Side-chain substitutions in a minibinder for Immunity protein 22

A phenylalanine on a loop, with aspartates close by on either side, marks this site on Immunity protein 22 from Actinomycetes. A 71-residue minibinder lays its strands across that loop and reaches a second acidic loop beyond it.

Target sequence: MEISQLDRALDDIFDQAVLYHAYTDYMRDYEVIVYATADPSTGIQPADLRYLFECCVVAEATTALSPDTWRESLDEGLTDPEIGPDLDGYVWAVRWQSLYPGAHRIADSRRAQEWAERVGIDFHEVRIEMNGHNLTLVFSDLEVTRLPVGYAPFRVTEGE

Starting binder sequence: GKILIVRFRFKGKDYVIRALQDDKERTREIEKISENEYAIISVNPKGIVRVKVFNKKERTPEYVPPKVREE

The two are predicted to dock like this:
């Protein structure tokens, strides 16, 4: 994927919903599952997208919430935007995070350059900032695919 | 920065909300549009605009396509 295509793919998910993120595929690749509306103005149903960060050699995740805001989520105090304390975005008892302020590529990433020199393939670094988590990933390439309706690898299936 | 006129249709009603496109920072506008519904408009420095309607009883956002123009 070209740099401009990577930048565009990151811009496309601005303020969409992140449903899940984890290492996958023998723990080599890092996936971010995004509920990104396929534009509903065309009558096409919204769909989930798989952002697969291939050959991901660094995945750093931290909590983006203040301790007080995080505490309130345990008591479901963040379920009403008029009642919840100091929402930095909305962090409610929902199953996803808002991808805001958003994702961007780190230009001139030193560690991506060092990985590329050592391994002999391209690497990139991206920062993905969400209202619940902040991620930093170092990876070789990005693949974006549409997922079937009801895709939920993060759910534990009970007695299907 | 620029003022954007953001238009969208939700449940048969038309809405017009002003939003700020800042050159450096993302912006967010939150407006109550009904008893249980809030429109959230986010704009990044590149002019990408997202509109979602959050229903506090259902605890889910619905993404809504906007029509956008500069004021």

All structures and outcomes here come from computation, and none is measured in an experiment. Each variant is compared with the working design, meaning the best binder so far. Substitutions are always in the binder.

Variant 1. What happens with R28K in strand 3 and K46W in a loop?

Prediction: The pair is predicted to impair binding. Binder R28 forms a salt bridge with target D15, as K46 does with target D11, and the variant cannot be placed reliably. Lysine's shorter reach or tryptophan's lack of charge could be responsible.

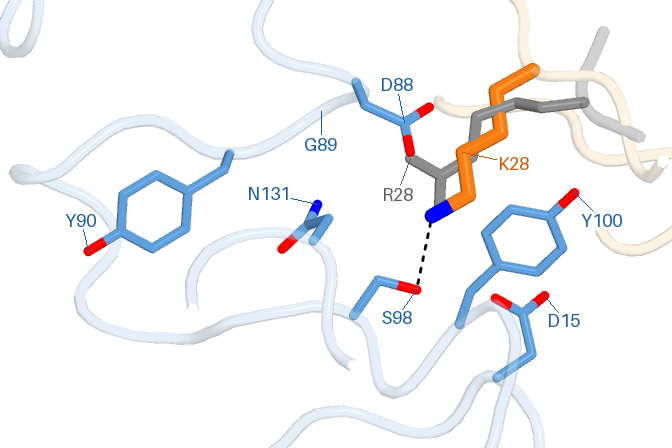
R28K, with the old side chain in gray, the new one in orange and target residues, including D15, S98 and Y100, in blue. The close-ups each come from a single predicted structure, whose polar contacts are dashed; only those that persist from model to model count as bonds in the text.

Variant 2. How does the binder fare with F54H in strand 5 and K56D in the following loop?

Prediction: The modelled interface deteriorates. Binder F54 rests against target P81, Y90 and W92, while K56 pairs with target D80 and E82. No dependable arrangement emerges afterwards. Aspartate probably repels the acidic loop, and histidine offers a less hydrophobic ring.

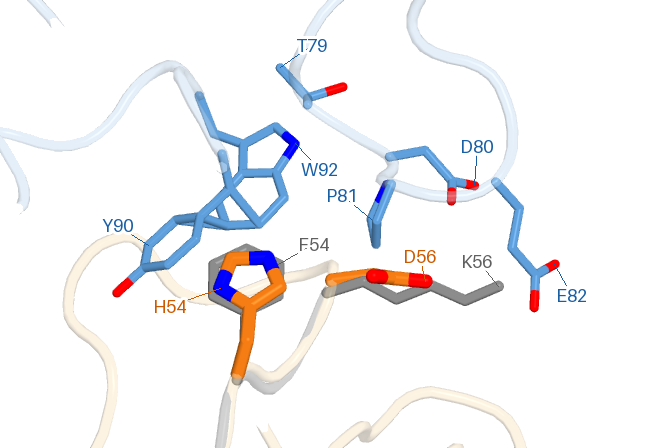
F54H and K56D, overlaid on the earlier pose near target D80, P81, E82 and W92.

Variant 3. What if R28F and R50F put phenylalanines on strands 3 and 5?

Prediction: This variant is expected to bind more weakly, and its position is uncertain. Binder R50 donates hydrogen bonds to the target backbone at D12 and F14, and R28 pairs with target D15. Phenylalanine can do neither job, which may explain the decline.

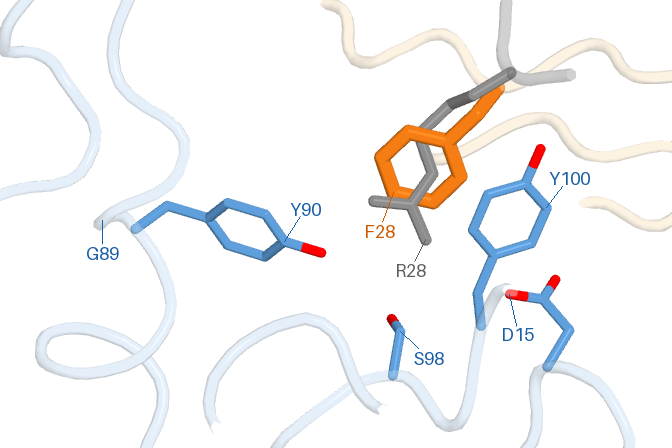
R28F beside target D15, S98 and Y100.

Variant 4. What does Y63N do in strand 6?

Prediction: Computed binding is about the same, so the starting design stays. Binder Y63 lies against target Q16, A17, Y35 and T37 and hydrogen bonds to the A17 backbone, whereas asparagine touches only T37. The ring's contacts apparently add little in this setting.

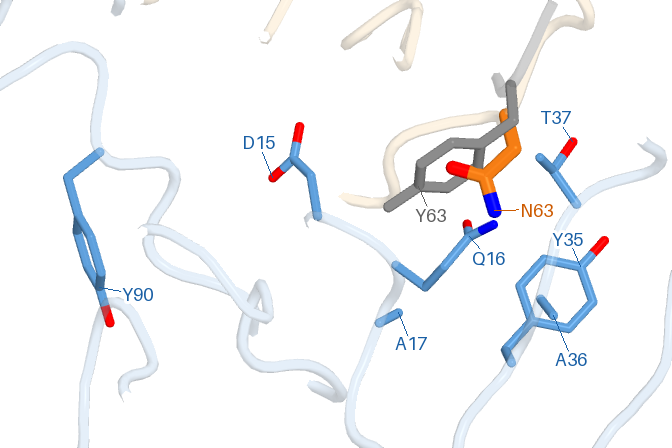
Y63N beside target Q16, A17, Y35 and T37.

Variant 5. How does strand 5 respond to R50H with K52F?

Prediction: The substitutions are computed to be unfavorable, leaving no convincing placement. Binder R50 normally reaches the target backbone at D12 and F14, while K52 forms a salt bridge with target D15 and a hydrogen bond with S98. Removing both long, positive side chains plausibly leaves this acidic patch poorly matched.

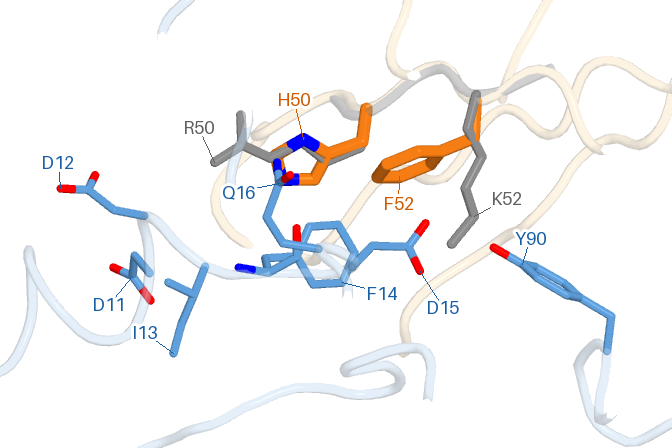
R50H and K52F, overlaid on the earlier pose near target D12, F14 and D15.

Variant 6. What follows from F54Y in strand 5 and P61I in strand 6?

Prediction: The modelled interface improves greatly, and this becomes the working design. Tyrosine keeps the packing against target P81 and Y90, gives up W92 and adds a hydrogen bond to the T79 backbone. Where proline meets only target W96, isoleucine also reaches Y90 and V94. Both the hydroxyl and the broader hydrophobic contact may help, but their shares cannot be separated.

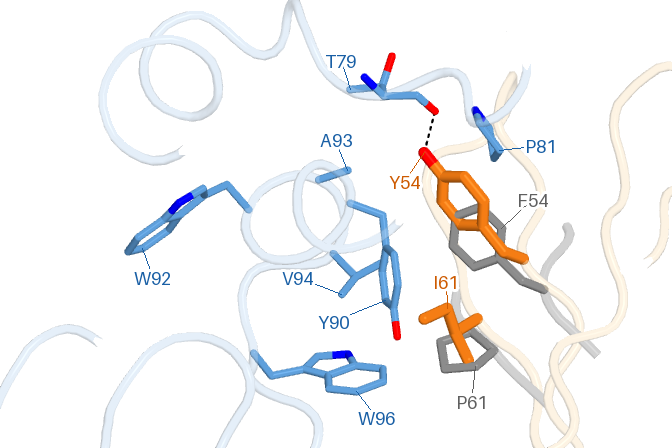
F54Y and P61I among target T79, P81, Y90, V94 and W96.

Variant 7. What if N44R in strand 4 accompanies Y54Q?

Prediction: Much weaker binding is expected, with no settled position on the target. Binder N44 sits against target F14, where arginine may be too large. Glutamine also lacks the ring that binder Y54 lays against target P81 and Y90.

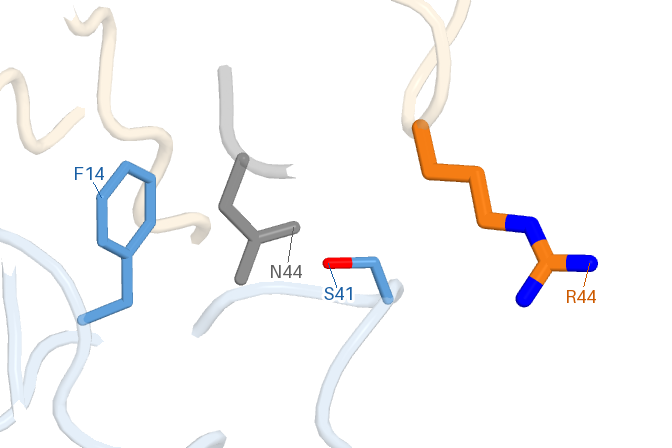
N44R, overlaid on the earlier pose near target F14 and S41.

Variant 8. How do R28E and K56R affect the complex?

Prediction: They are predicted to impair binding severely. The old side chains form salt bridges, R28 with target D15 and K56 with target D80 and E82, and the new contacts cannot be assigned. K56R conserves charge, so glutamate near D15 is the likelier cause, though it is not tested alone.

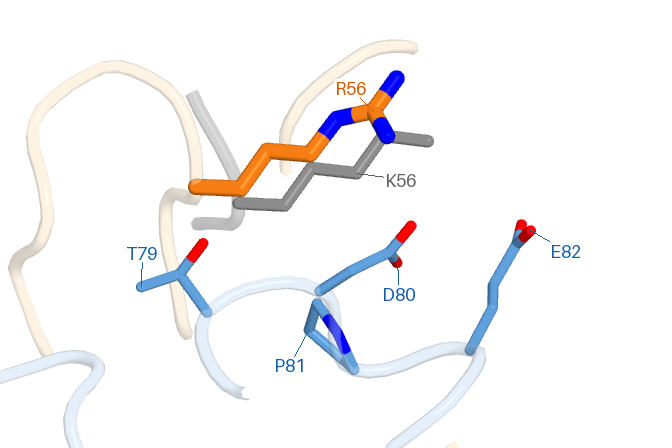
K56R beside target D80, P81 and E82.

Variant 9. What comes of R26W in a loop together with K52H?

Prediction: The modelled interface deteriorates sharply, and the binder's placement becomes unreliable. Binder R26 lies against target F14, Y100 and P101, where a rigid indole may fit poorly. Histidine, short and mostly neutral, is unlikely to preserve the K52 salt bridge to target D15.

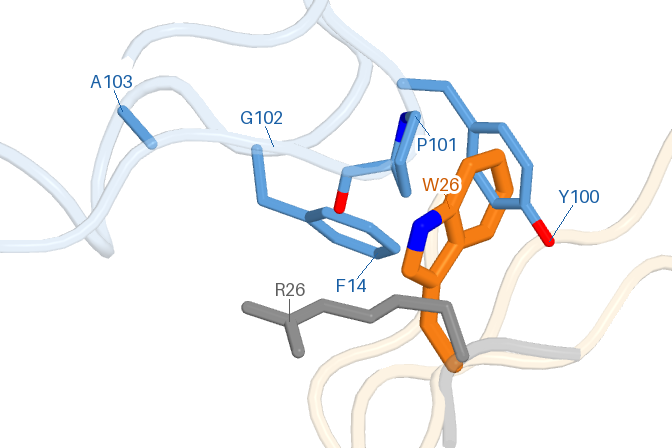
R26W, overlaid on the earlier pose near target F14, Y100 and P101.

Variant 10. What does R26A do on its own?

Prediction: It is predicted to improve binding and joins the working design. Alanine still touches target F14, Y100 and P101, and a backbone hydrogen bond to Y100 replaces arginine's bond to P101. Binder K56 meanwhile loses its salt bridge to target E82. A methyl group seems sufficient here, perhaps because it lets the backbone settle without a long, flexible side chain to immobilize.

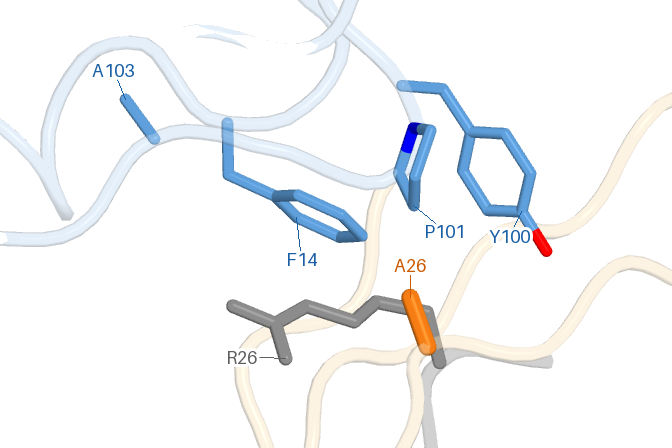
R26A beside target F14, Y100 and P101.

Variant 11. What is the effect of I30R in strand 3?

Prediction: Predicted binding is essentially unchanged, and I30 stays. Arginine trades contact with target L87 for P81, and binder K56 regains its salt bridge to target E82. The arginine forms no salt bridge itself, which may be why the added charge brings no clear benefit.

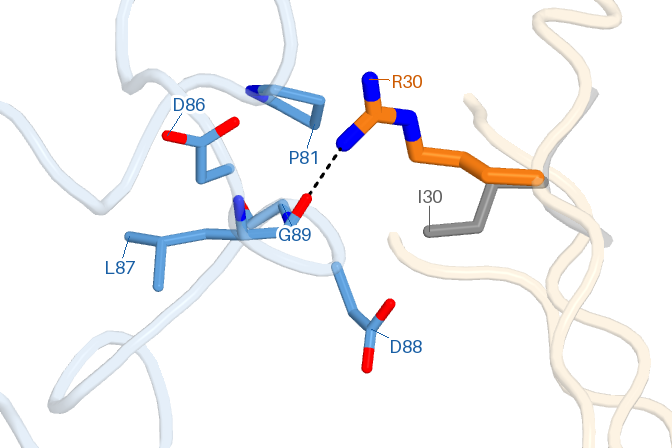
I30R beside target P81, L87 and D88.

Variant 12. How does strand 3 respond to R28Q with E29T?

Prediction: The variant is predicted to bind more tightly, and both substitutions are carried forward. Glutamine gives up arginine's salt bridges to target D15 and D88 and its hydrogen bond to S98, but keeps the Y100 contacts and bonds to the G89 backbone. Binder I40 and Y54 shift from target Y90 to W92. Position 29 has no steady contact before or after, although removing its negative charge could help near an acidic target.

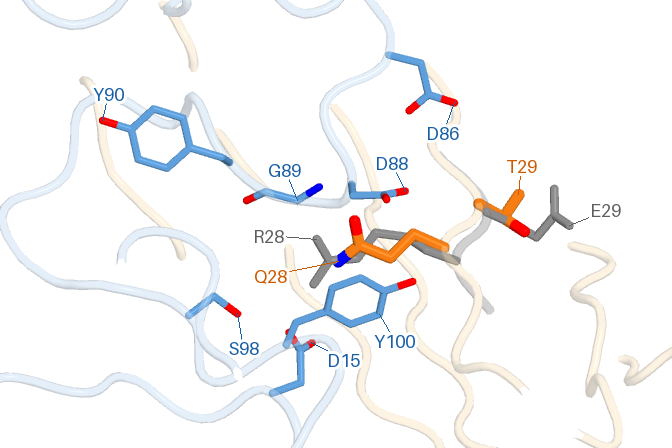
R28Q and E29T near target D15, D88, G89 and Y100.

Variant 13. What happens with I40T in strand 4?

Prediction: This substitution is computed to be unfavorable. Isoleucine presses against target W92, whereas threonine makes no lasting contact, and binder K56 loses its pairing with target E82. The smaller, more polar side chain probably covers the tryptophan less well.

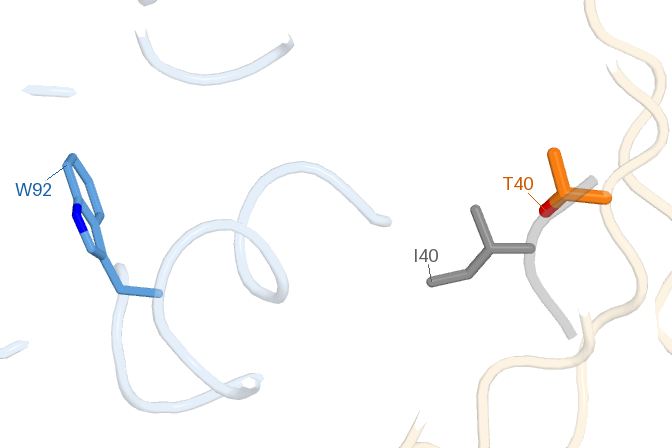
I40T beside target W92.

Variant 14. How does Q28F fare alone?

Prediction: The modelled interface deteriorates. Phenylalanine retains the contacts with target Y100 and adds L87, but loses the hydrogen bond to the G89 backbone. This suggests that glutamine's polar tip is worth more here than extra hydrophobic surface.

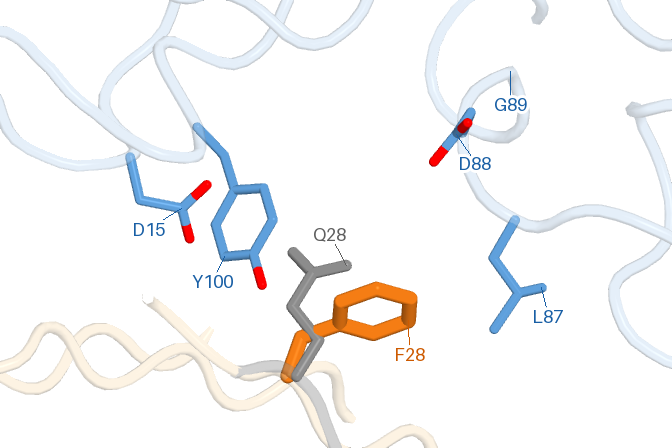
Q28F beside target L87, G89 and Y100.

Variant 15. What does S42H do in strand 4?

Prediction: It is predicted to impair binding. Like serine, histidine touches target F14, D15 and Y100 and hydrogen bonds to D15, so its own contacts do not explain the result. Elsewhere, binder T27 loses its backbone bond to target Y100, and binder I40 and Y54 leave target W92. The larger ring may nudge the sheet out of position.

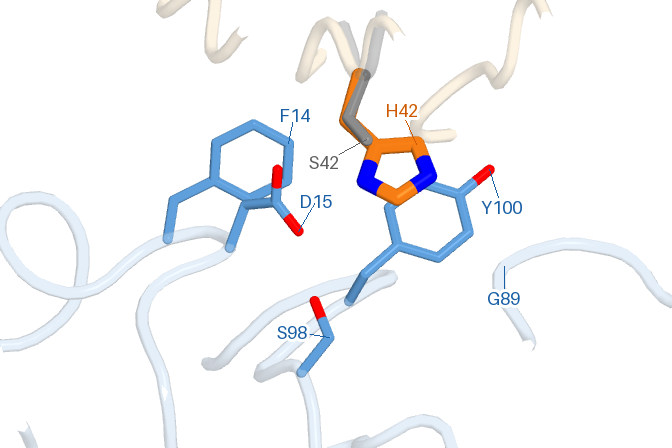
S42H beside target F14, D15 and Y100.

Variant 16. What if Q28Y is combined with K52D?

Prediction: The combination is computed to be strongly unfavorable and yields no trustworthy complex. Aspartate puts a negative charge where binder K52 pairs with target D15, probably causing repulsion. Tyrosine may also forfeit glutamine's bond to target G89, as phenylalanine does.

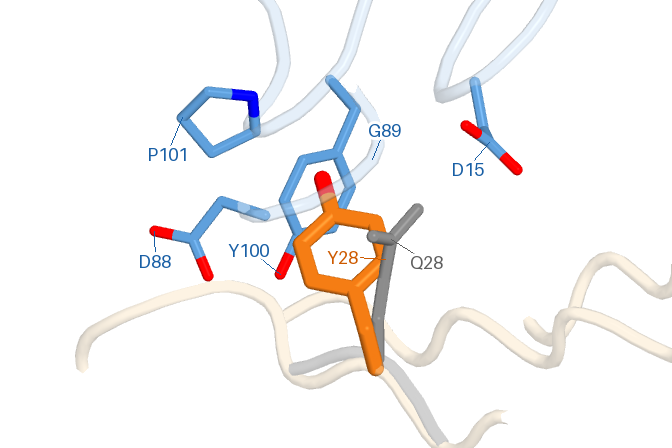
Q28Y, overlaid on the earlier pose near target D15, G89 and Y100.

Variant 17. What follows from I48Y and K52H, both in strand 5?

Prediction: The binder is predicted to bind far more weakly. Tyrosine keeps isoleucine's contacts with target D11 and F14. Histidine touches target D15 and bonds to its backbone, but lysine's salt bridge and S98 hydrogen bond disappear, and binder I40 and Y54 lose target W92. The missing charge pair is a plausible cause, though tyrosine's bulk may contribute.

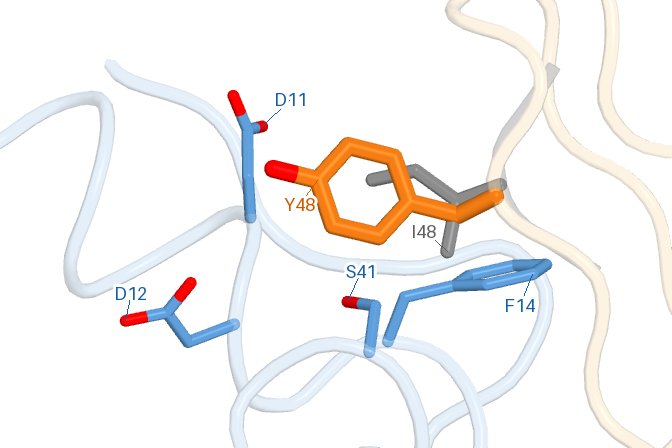
I48Y beside target D11, D12 and F14.

Variant 18. How do Q28M and Y54E affect the complex?

Prediction: The modelled interface deteriorates markedly, with no clear binding arrangement. Methionine lacks the amide that binder Q28 offers to target G89. Glutamate replaces a ring resting on target T79, P81 and W92 with a charge that the nearby acidic loop probably repels.

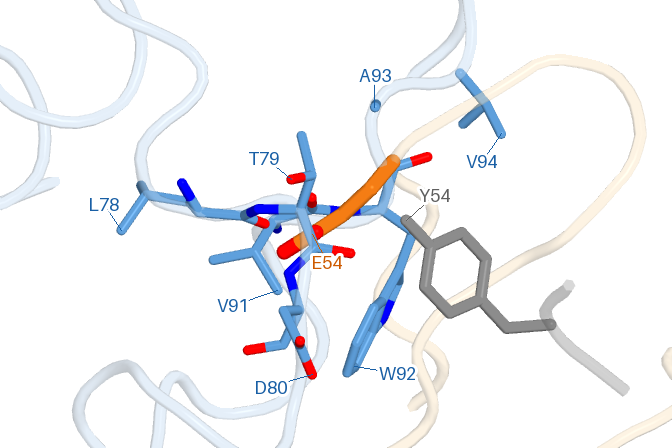
Y54E, overlaid on the earlier pose near target T79, D80 and W92.

Variant 19. What comes of S42F with Y54F?

Prediction: A large loss of binding is predicted, and the new contacts are uncertain. Both substitutions remove a hydroxyl from a hydrogen-bonding residue: S42 bonds to target D15, and Y54 to the target T79 backbone. Since the starting design accommodates F54, crowding at position 42 is a reasonable suspect, but neither change is isolated.

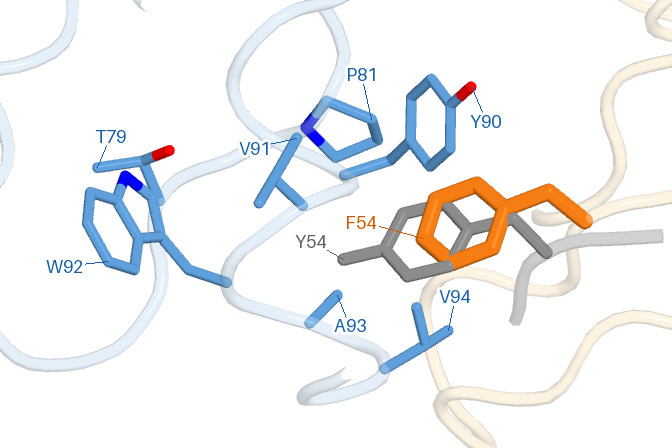
Y54F beside target T79, P81 and W92.

The best design overall is variant 12, which carries R26A, R28Q, E29T, F54Y and P61I. It is predicted to bind far more tightly than the start, and its interface is modelled with confidence.

Final binder sequence: GKILIVRFRFKGKDYVIRALQDDKEATQTIEKISENEYAIISVNPKGIVRVKVYNKKERTIEYVPPKVREE

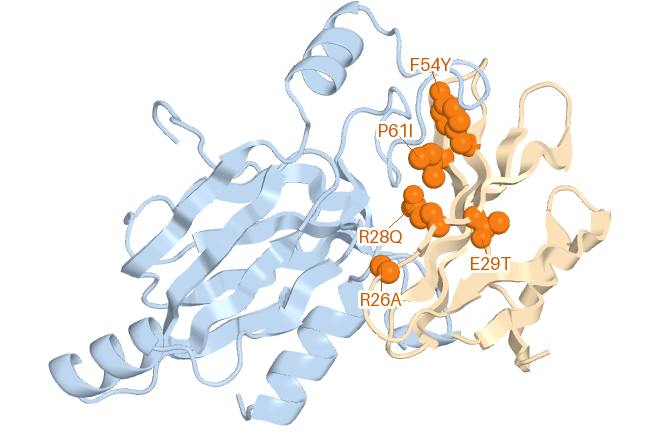
The whole final complex, with the target in pale blue, the binder in pale orange and side chains that differ from the start as orange spheres.

Around target F14 and D15, the predictions favor a binder with lysine at 52 to pair with the aspartate and a small serine at 42. Binder K46 and R50 extend this polar network to target D11 and the neighboring backbone, while binder K32, K56 and R59 meet the acidic stretch from target E76 to E82. Support for individual charges is indirect, since these positions change only in paired substitutions or not at all.

Beside target Y100, the favored residues are a compact alanine at 26 and a neutral, polar glutamine at 28, which arrives together with T29. Toward target P81, W92 and W96, the predictions favor hydrophobic cover from isoleucine at 40 and from the binder's Y54 and I61 together, with the tyrosine also bonding to the target backbone. Positions 30 and 63 each tolerate the one substitution tried.

The predictions argue against rings at 28 or 42 and a smaller, polar residue at 40. They also disfavor combinations that remove the lysine at 52 or put acidic side chains at 28, 52, 54 or 56.